# Side-chain changes in a nanobody against the mitochondrial 10 kDa heat shock protein

A lysine on a helix near the N terminus marks this site on the mitochondrial 10 kDa heat shock protein, a surface otherwise made up mainly of strands and loops. The binder is a 125-residue nanobody. All structures and outcomes here are computed predictions, not laboratory measurements.

Target sequence: MATKLKSAKSIVPLLDRILVQRIKADTKTASGIFLPEKSVEKLSEGRVISVGKGGYNKEGKLAQPSVAVGDRVLLPAYGGSNIKVGEEEYSLYRDHELLAIIKE

Starting nanobody: QVQLVESGGGSVQAGGSLRLSCAASGSTISRYTMGWFRQAPGKEREGVAALSAGFGKTYYANSVKGRFTVSLDNAKNTVYLQMNSLKPEDTALYYCAALRIYFPDDFDPEDVDYWGQGTQVTVSA

Folding the sequences together gives this model.
Amino acid sequence: MATKLKSAKSIVPLLDRILVQRIKADTKTASGIFLPEKSVEKLSEGRVISVGKGGYNKEGKLAQPSVAVGDRVLLPAYGGSNIKVGEEEYSLYRDHELLAIIKE
Amino acid sequence: QVQLVESGGGSVQAGGSLRLSCAASGSTISRYTMGWFRQAPGKEREGVAALSAGFGKTYYANSVKGRFTVSLDNAKNTVYLQMNSLKPEDTALYYCAALRIYFPDDFDPEDVDYWGQGTQVTVSA
């Protein structure tokens, strides 16, 4: 059942969780690579909308997430918790689940 | 914890200019959406200008477009607000803000994670 949220701002990521707005498959990537819409096994991209305060490392200290607001990121083929807000698709990930920052 | 310290406020006559500074400590400003809010007496706090380095985008309230410019200096971990062609209606307490969130066209004080103390700007006719 889809969550009835008025805005993605209502989603405040906890710990090292990252809220990502998914980029539609038919959108050209910043790298210029076309991603075919019908590819089920291809990785997805997203834009970091919000970040949690961070997680605790092995030393018990608060570590900031590896990504910052506005980063363009490569997402895994599986995982994440999907959230639809209106027409927009969002997903929550743990910091370590994100694959890469895509430099533009 | 991020700490934000504003400076550069003061009094100026209409048509004049001021430059506000916001020095940040405890984290780098490039990790946040950085911006400025203001609150005039008897009014709600409103967003004025914002900059998200990660998105490469700026936001300006319609009332300040063309007159105000937000910028940052990563080496000094400081965000600036250049205010030109000031009007009496720009009189307000100006706050620096840092947000762990970014939404275009939606710069709401309820989304602010860290506030500065505020600096007064007074524009006389």

Numbering is sequential along each chain and follows no antibody scheme. In the starting model, Ser27 and Arg31 of the binder's CDR1 loop hydrogen-bond to target Gln64, and Phe55 of CDR2 rests against target Arg47, Val69 and Gly70. In CDR3, Arg100 and Tyr102 pair their backbones with target Val51 and Ile49, Ile101 and Phe103 lie against target Lys9 and Ile49, and Asp106, Asp108 and Asp111 form salt bridges with Lys9. Each design is made from, and compared with, the best so far, called the working design.

Design 1. With p.Phe103Glu installed, the nanobody is predicted to be an inferior binder. Phe103 lies against target Ala8, Lys9 and Ile49, whereas the glutamate variant has no reliable placement. This largely nonpolar patch probably suits a ring better than a carboxylate, despite the nearby lysine.

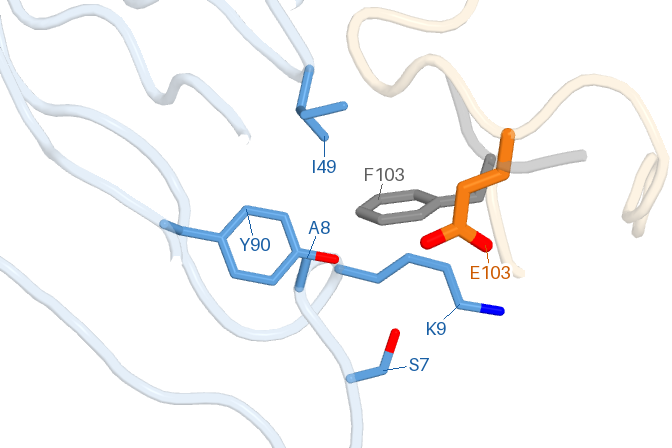
The p.Phe103Glu change, with the old side chain in gray, the new one in orange and target residues, including Ala8, Lys9 and Ile49, in blue. Throughout, dashed lines are the polar contacts of just the one model drawn; only those that persist from model to model count as bonds in the text.

Design 2. The p.Gly54Asn variant is expected to keep about the affinity of the working design. Gly54 in CDR2 only grazes target Arg47, Val69 and Gly70. Asparagine hydrogen-bonds to target Asp71 and the Val69 backbone and rests on Gly70, but these bonds may only repay the cost of shedding water. The change is not retained.

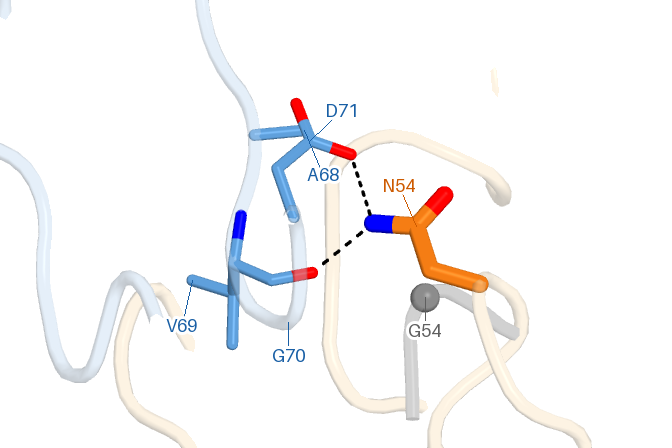
The p.Gly54Asn change beside target Val69, Gly70 and Asp71.

Design 3. When the binder acquires p.Asp108Gln, the modelled complex is about as stable as before. The salt bridge to target Lys9 gives way to a marginal contact. That bridge appears dispensable, perhaps because binder Asp106 and Asp111 also serve the lysine. The working design keeps Asp108.

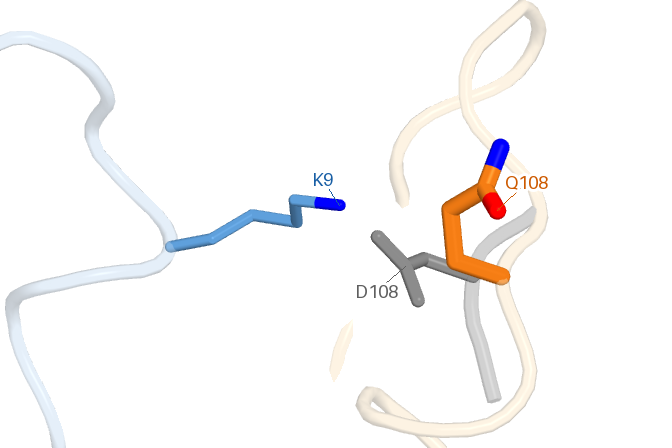
The p.Asp108Gln change beside target Lys9.

Design 4. With p.Phe103Gln in place, the nanobody is predicted to bind less well. The ring's packing against target Ala8, Lys9 and Ile49 has no dependable replacement. Since neutral glutamine fares like glutamate, the loss of hydrophobic surface is a likelier cause than charge alone.

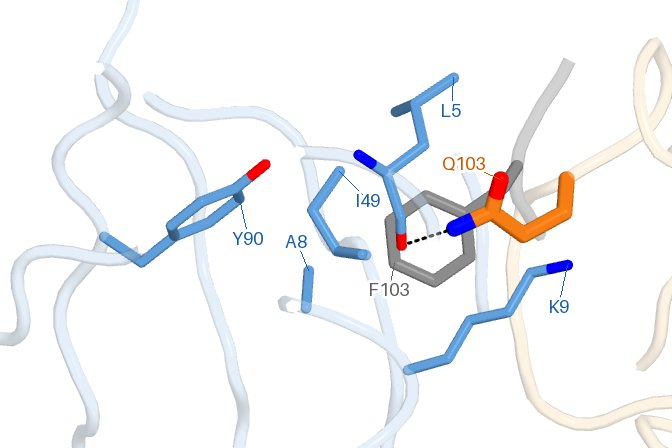
The p.Phe103Gln change near target Ala8, Lys9 and Ile49.

Design 5. The p.Arg31Leu variant is predicted to gain affinity for the target. Arginine hydrogen-bonds to target Gln64 and the backbones of Pro65 and Val67 while lying against Gln64 and Ala68. Leucine keeps the packing and exchanges those bonds for a main-chain hydrogen bond with target Val69; elsewhere, binder Asp106 stops packing against Lys9. The shorter side chain may let CDR1 settle closer to the target loop. This becomes the working design.

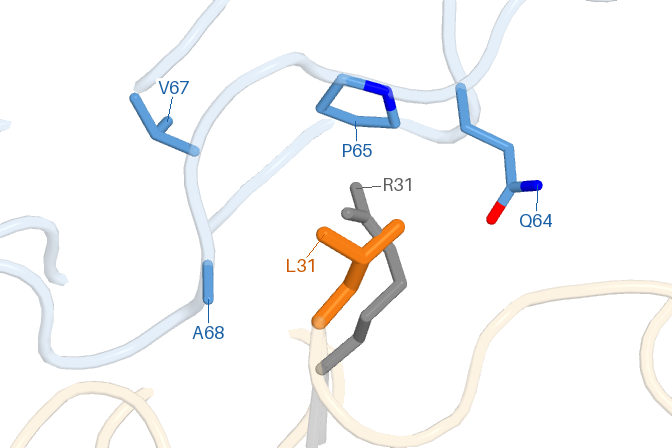
The p.Arg31Leu change among target Gln64, Pro65, Val67 and Ala68.

Design 6. Once the binder acquires p.Ser52Met, the computed complex is far less stable. Ser52 in CDR2 hydrogen-bonds to the backbone of target Val69, and the methionine variant cannot be positioned with confidence. Methionine lacks the hydroxyl and is probably too long for so close an approach.

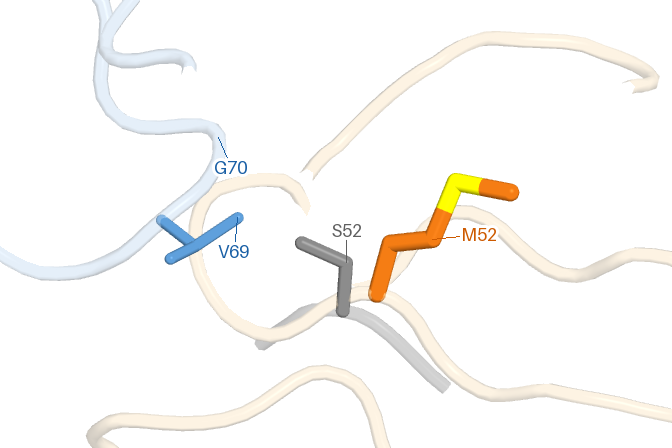
The p.Ser52Met change beside target Val69 and Gly70.

Design 7. With p.Tyr102Thr installed, the nanobody is expected to be a much poorer binder. Tyr102 both pairs with the backbone of target Ile49 and packs against that residue; with threonine, the binding geometry is uncertain. Threonine could make the same backbone bond in principle, which suggests that the large ring helps hold the pairing in place.

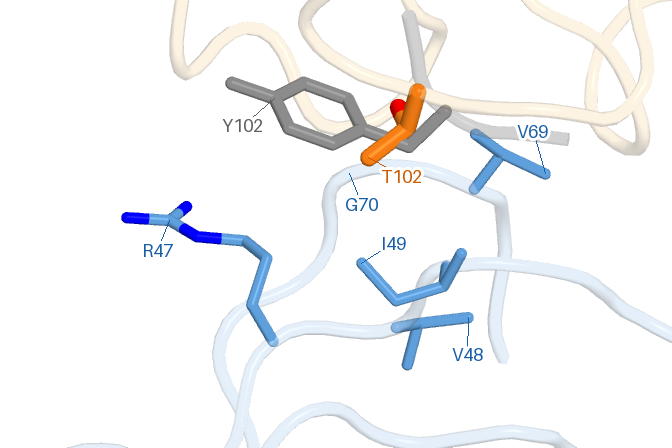
The p.Tyr102Thr change near target Ile49, Val69 and Gly70.

Design 8. The p.Phe55Leu variant is predicted to lose much of its affinity. Phe55 rests on target Arg47 and Gly70, while the leucine variant finds no well-defined arrangement. Hydrophobicity alone is apparently insufficient here, and a branched aliphatic group may sit poorly against this rather polar surface.

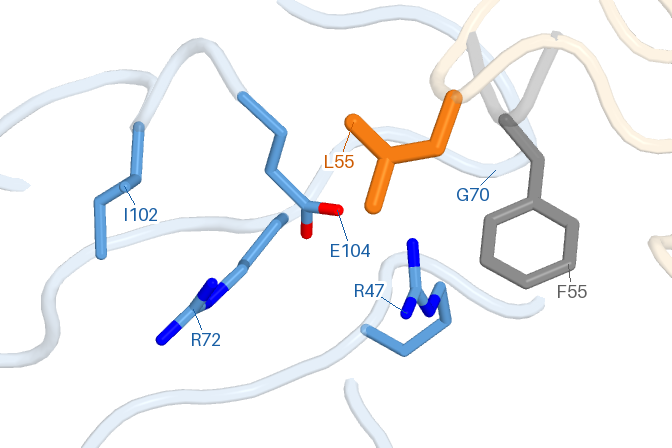
The p.Phe55Leu change near target Arg47, Gly70 and Glu104.

Design 9. When the binder takes on p.Tyr32Arg, the modelled complex is much less stable. Tyr32 in CDR1 only brushes target Val69, yet the arginine variant has no trustworthy placement. So slight a contact does not explain the loss. The ring may support the binder's own loops, or the added charge may be poorly accommodated.

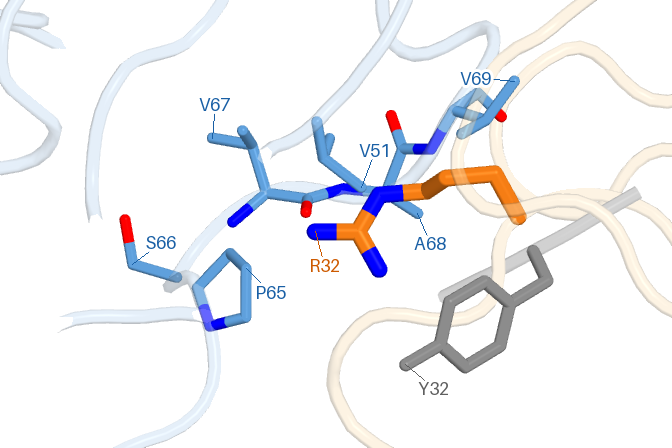
The p.Tyr32Arg variant laid onto the earlier design's pose, near target Val51, Pro65 and Val69.

Design 10. Carrying p.Thr28Leu, the nanobody is predicted to be a far inferior binder. Thr28 in CDR1 hydrogen-bonds to target Gln64 through both backbone and side chain. Leucine cannot supply the side-chain bond, and its contacts are unresolved, pointing to a role for the hydroxyl in securing this loop.

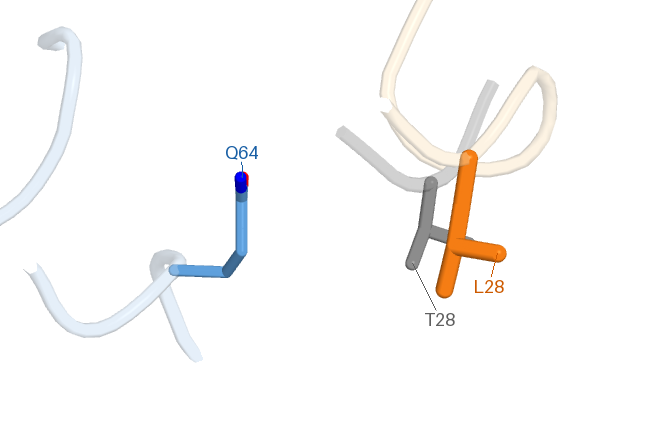
The p.Thr28Leu change beside target Gln64.

Design 11. The p.Tyr102His variant shows a large drop in predicted affinity. Tyrosine's backbone pairing and packing with target Ile49 give way to an uncertain fit. Histidine is aromatic but smaller and more polar, so this result and that for threonine suggest a need for tyrosine's broad packing surface.

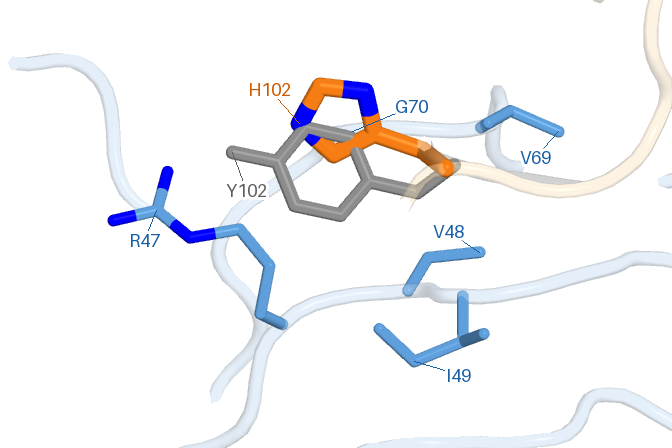
The p.Tyr102His change near target Arg47, Ile49 and Val69.

Design 12. If the binder acquires p.Arg100Asp, the complex is expected to be far less stable. Arg100 bonds to the backbone of target Val51 through both main chain and side chain, and lies along Val51 and Lys53. The aspartate variant has no reliable position, plausibly because a short acid offers neither arginine's reach nor its hydrogen-bond donors.

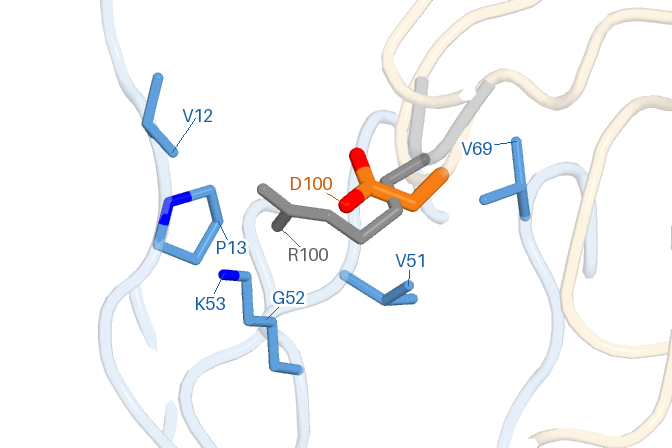
The p.Arg100Asp variant laid onto the earlier design's pose, near target Val51, Gly52 and Lys53.

Design 13. With p.Tyr114His installed, the nanobody is predicted to bind much more weakly. Tyr114, at the end of CDR3, makes only glancing contact with target Lys53, and the histidine variant cannot be placed securely. The contacts leave this result unexplained, although tyrosine may help to shape CDR3.

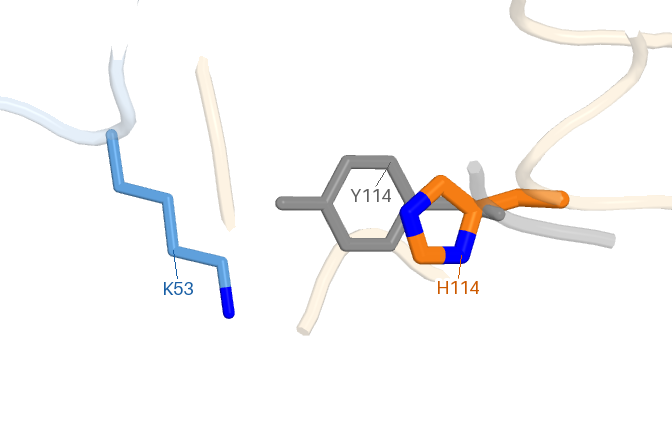
The p.Tyr114His change beside target Lys53.

Design 14. The p.Gly54Arg variant is expected to lose a great deal of affinity. Gly54 skims the target stretch from Ala68 to Asp71, and no convincing arrangement emerges with arginine, despite the nearby acid. Asparagine is tolerated in the starting design, so the difficulty is probably arginine's length or charge.

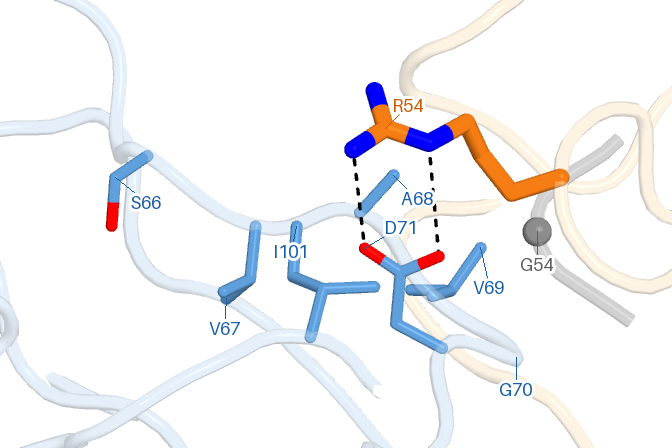
The p.Gly54Arg change near target Ala68, Val69, Gly70 and Asp71.

Design 15. When the binder acquires p.Thr28His, the computed stability of the complex falls sharply. Threonine's hydrogen bonds to target Gln64 have no dependable counterpart in the variant. Histidine can form such bonds yet fares like leucine, suggesting that small size and the position of the hydroxyl both matter.

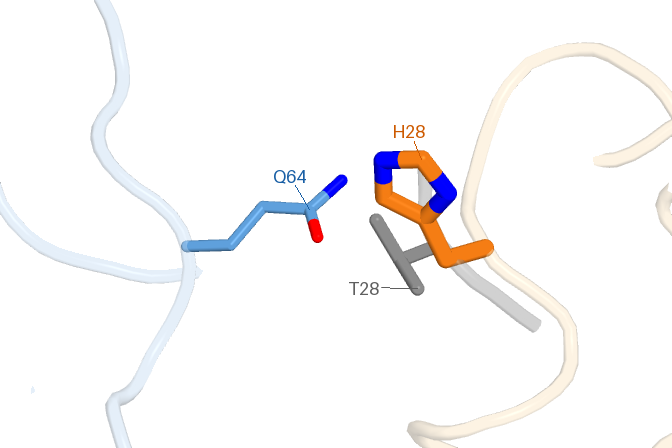
The p.Thr28His change beside target Gln64.

Design 16. With p.Leu31Phe in place, the nanobody is predicted to be a far poorer binder. Phenylalanine keeps leucine's packing against target Gln64 and Ala68 and its backbone bond with Val69, and also reaches Val51, Pro65 and Val67. The broader contact does not account for the outcome; the rigid ring may strain the surrounding interface. Leu31 stays.

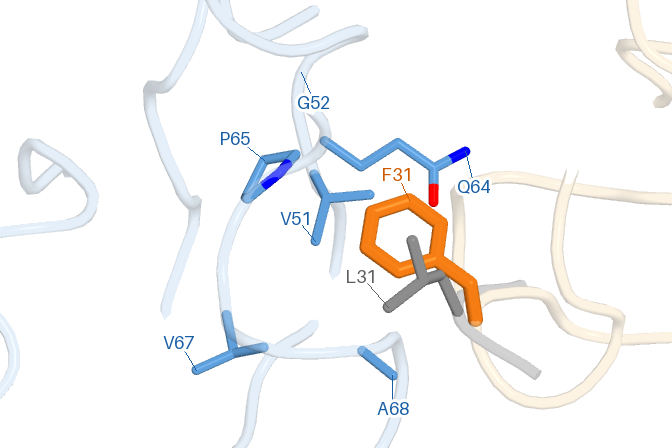
The p.Leu31Phe change among target Val51, Gln64, Pro65, Val67 and Ala68.

Design 17. The p.Phe55Asn variant gains predicted affinity for the target. Asparagine keeps phenylalanine's contact with target Gly70 but gives up Arg47. Binder Gly54 gains a main-chain hydrogen bond with target Val69, while Leu31 loses its packing against target Ala68. A compact polar residue may let CDR2 approach the target backbone in a way that neither phenylalanine nor leucine allows. The change joins Leu31 in the working design.

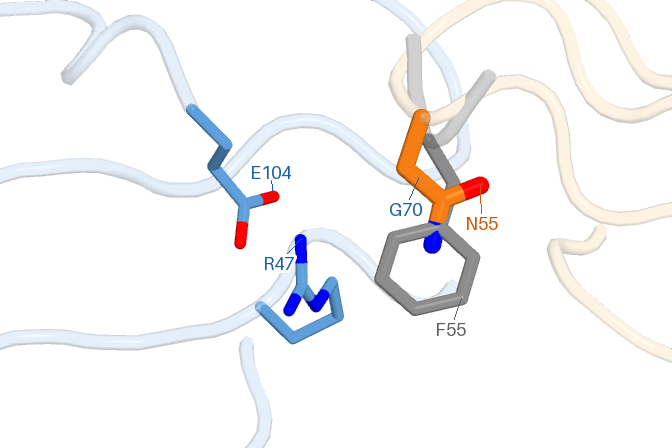
The p.Phe55Asn change near target Arg47, Gly70 and Glu104.

Design 18. Once the binder acquires p.Gly54Glu, the modelled complex is far less stable. Gly54 now pairs with the backbone of target Val69, whereas the glutamate variant has no settled fit. Repulsion by target Asp71 could contribute, but the similar result with arginine suggests that long, charged side chains of either sign fit badly.

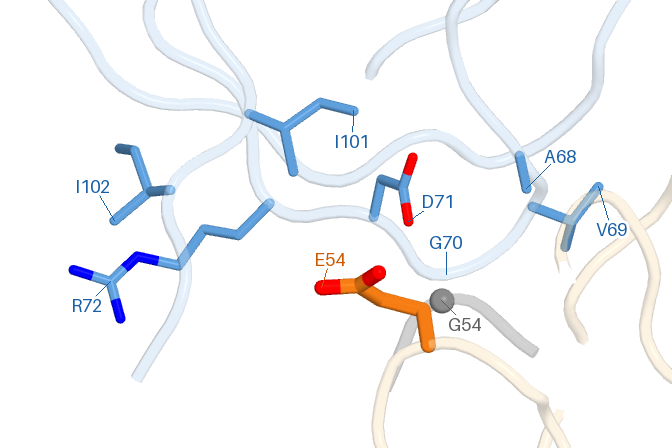
The p.Gly54Glu change near target Val69, Gly70, Asp71 and Arg72.

Design 19. With p.Ser27Leu installed, the nanobody is predicted to be a superior binder. Serine's hydrogen bond to target Gln64 is lost, and leucine scarcely reaches that residue. However, binder Thr28 gains a backbone hydrogen bond to Gln64, Leu31 again meets target Ala68, and Tyr32 packs against target Val51. The benefit seems indirect, arising from a better-seated CDR1. The change is retained.

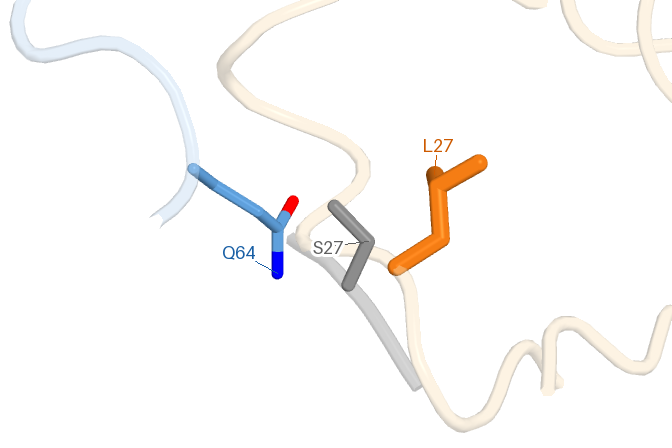
The p.Ser27Leu change beside target Gln64.

The best design overall is design 19, which combines p.Ser27Leu, p.Arg31Leu and p.Phe55Asn. It is predicted to be far better than the starting nanobody, and its interface is modelled with confidence.

Final nanobody: QVQLVESGGGSVQAGGSLRLSCAASGLTISLYTMGWFRQAPGKEREGVAALSAGNGKTYYANSVKGRFTVSLDNAKNTVYLQMNSLKPEDTALYYCAALRIYFPDDFDPEDVDYWGQGTQVTVSA

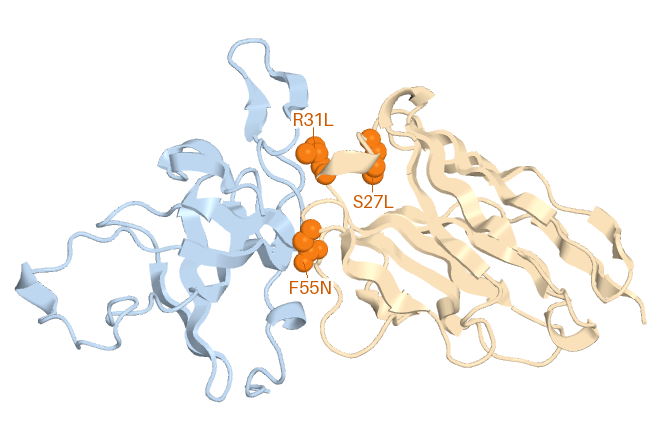
The whole final complex, with the target in pale blue, the binder in pale orange and the side chains that differ from the start as orange spheres.

Taken together, the predictions favor a binder that pairs its own backbone with the target's. Binder Arg100 and Tyr102 meet the target strand at Val51 and Ile49, while binder Leu31 and Gly54 meet the target loop at Val69. Around these bonds, binder Thr28 and Tyr32 engage target Gln64, and binder Ile101 and Asp111 hold target Lys9.

In CDR1, the predictions favor a small hydroxyl side chain at position 28, a medium aliphatic one at 31 and tyrosine at 32, with leucine at 27 apparently helping its neighbors. In CDR2 they favor compact residues: serine at 52, glycine at 54 and asparagine at 55. In CDR3 they favor a long hydrogen-bond donor at 100 and large aromatic rings at 102, 103 and 114, although the last two are not among the main final contacts. The charge at 108 appears optional in the starting design.

The predictions disfavor long side chains at binder positions 52 and 54, larger residues at 28, phenylalanine at 31, arginine at 32, leucine at 55, aspartate at 100, and smaller polar replacements for the CDR3 rings. Added side-chain contact is by itself a poor guide on this surface: each retained change gives up a side-chain interaction and comes with a gained hydrogen bond from the binder's backbone.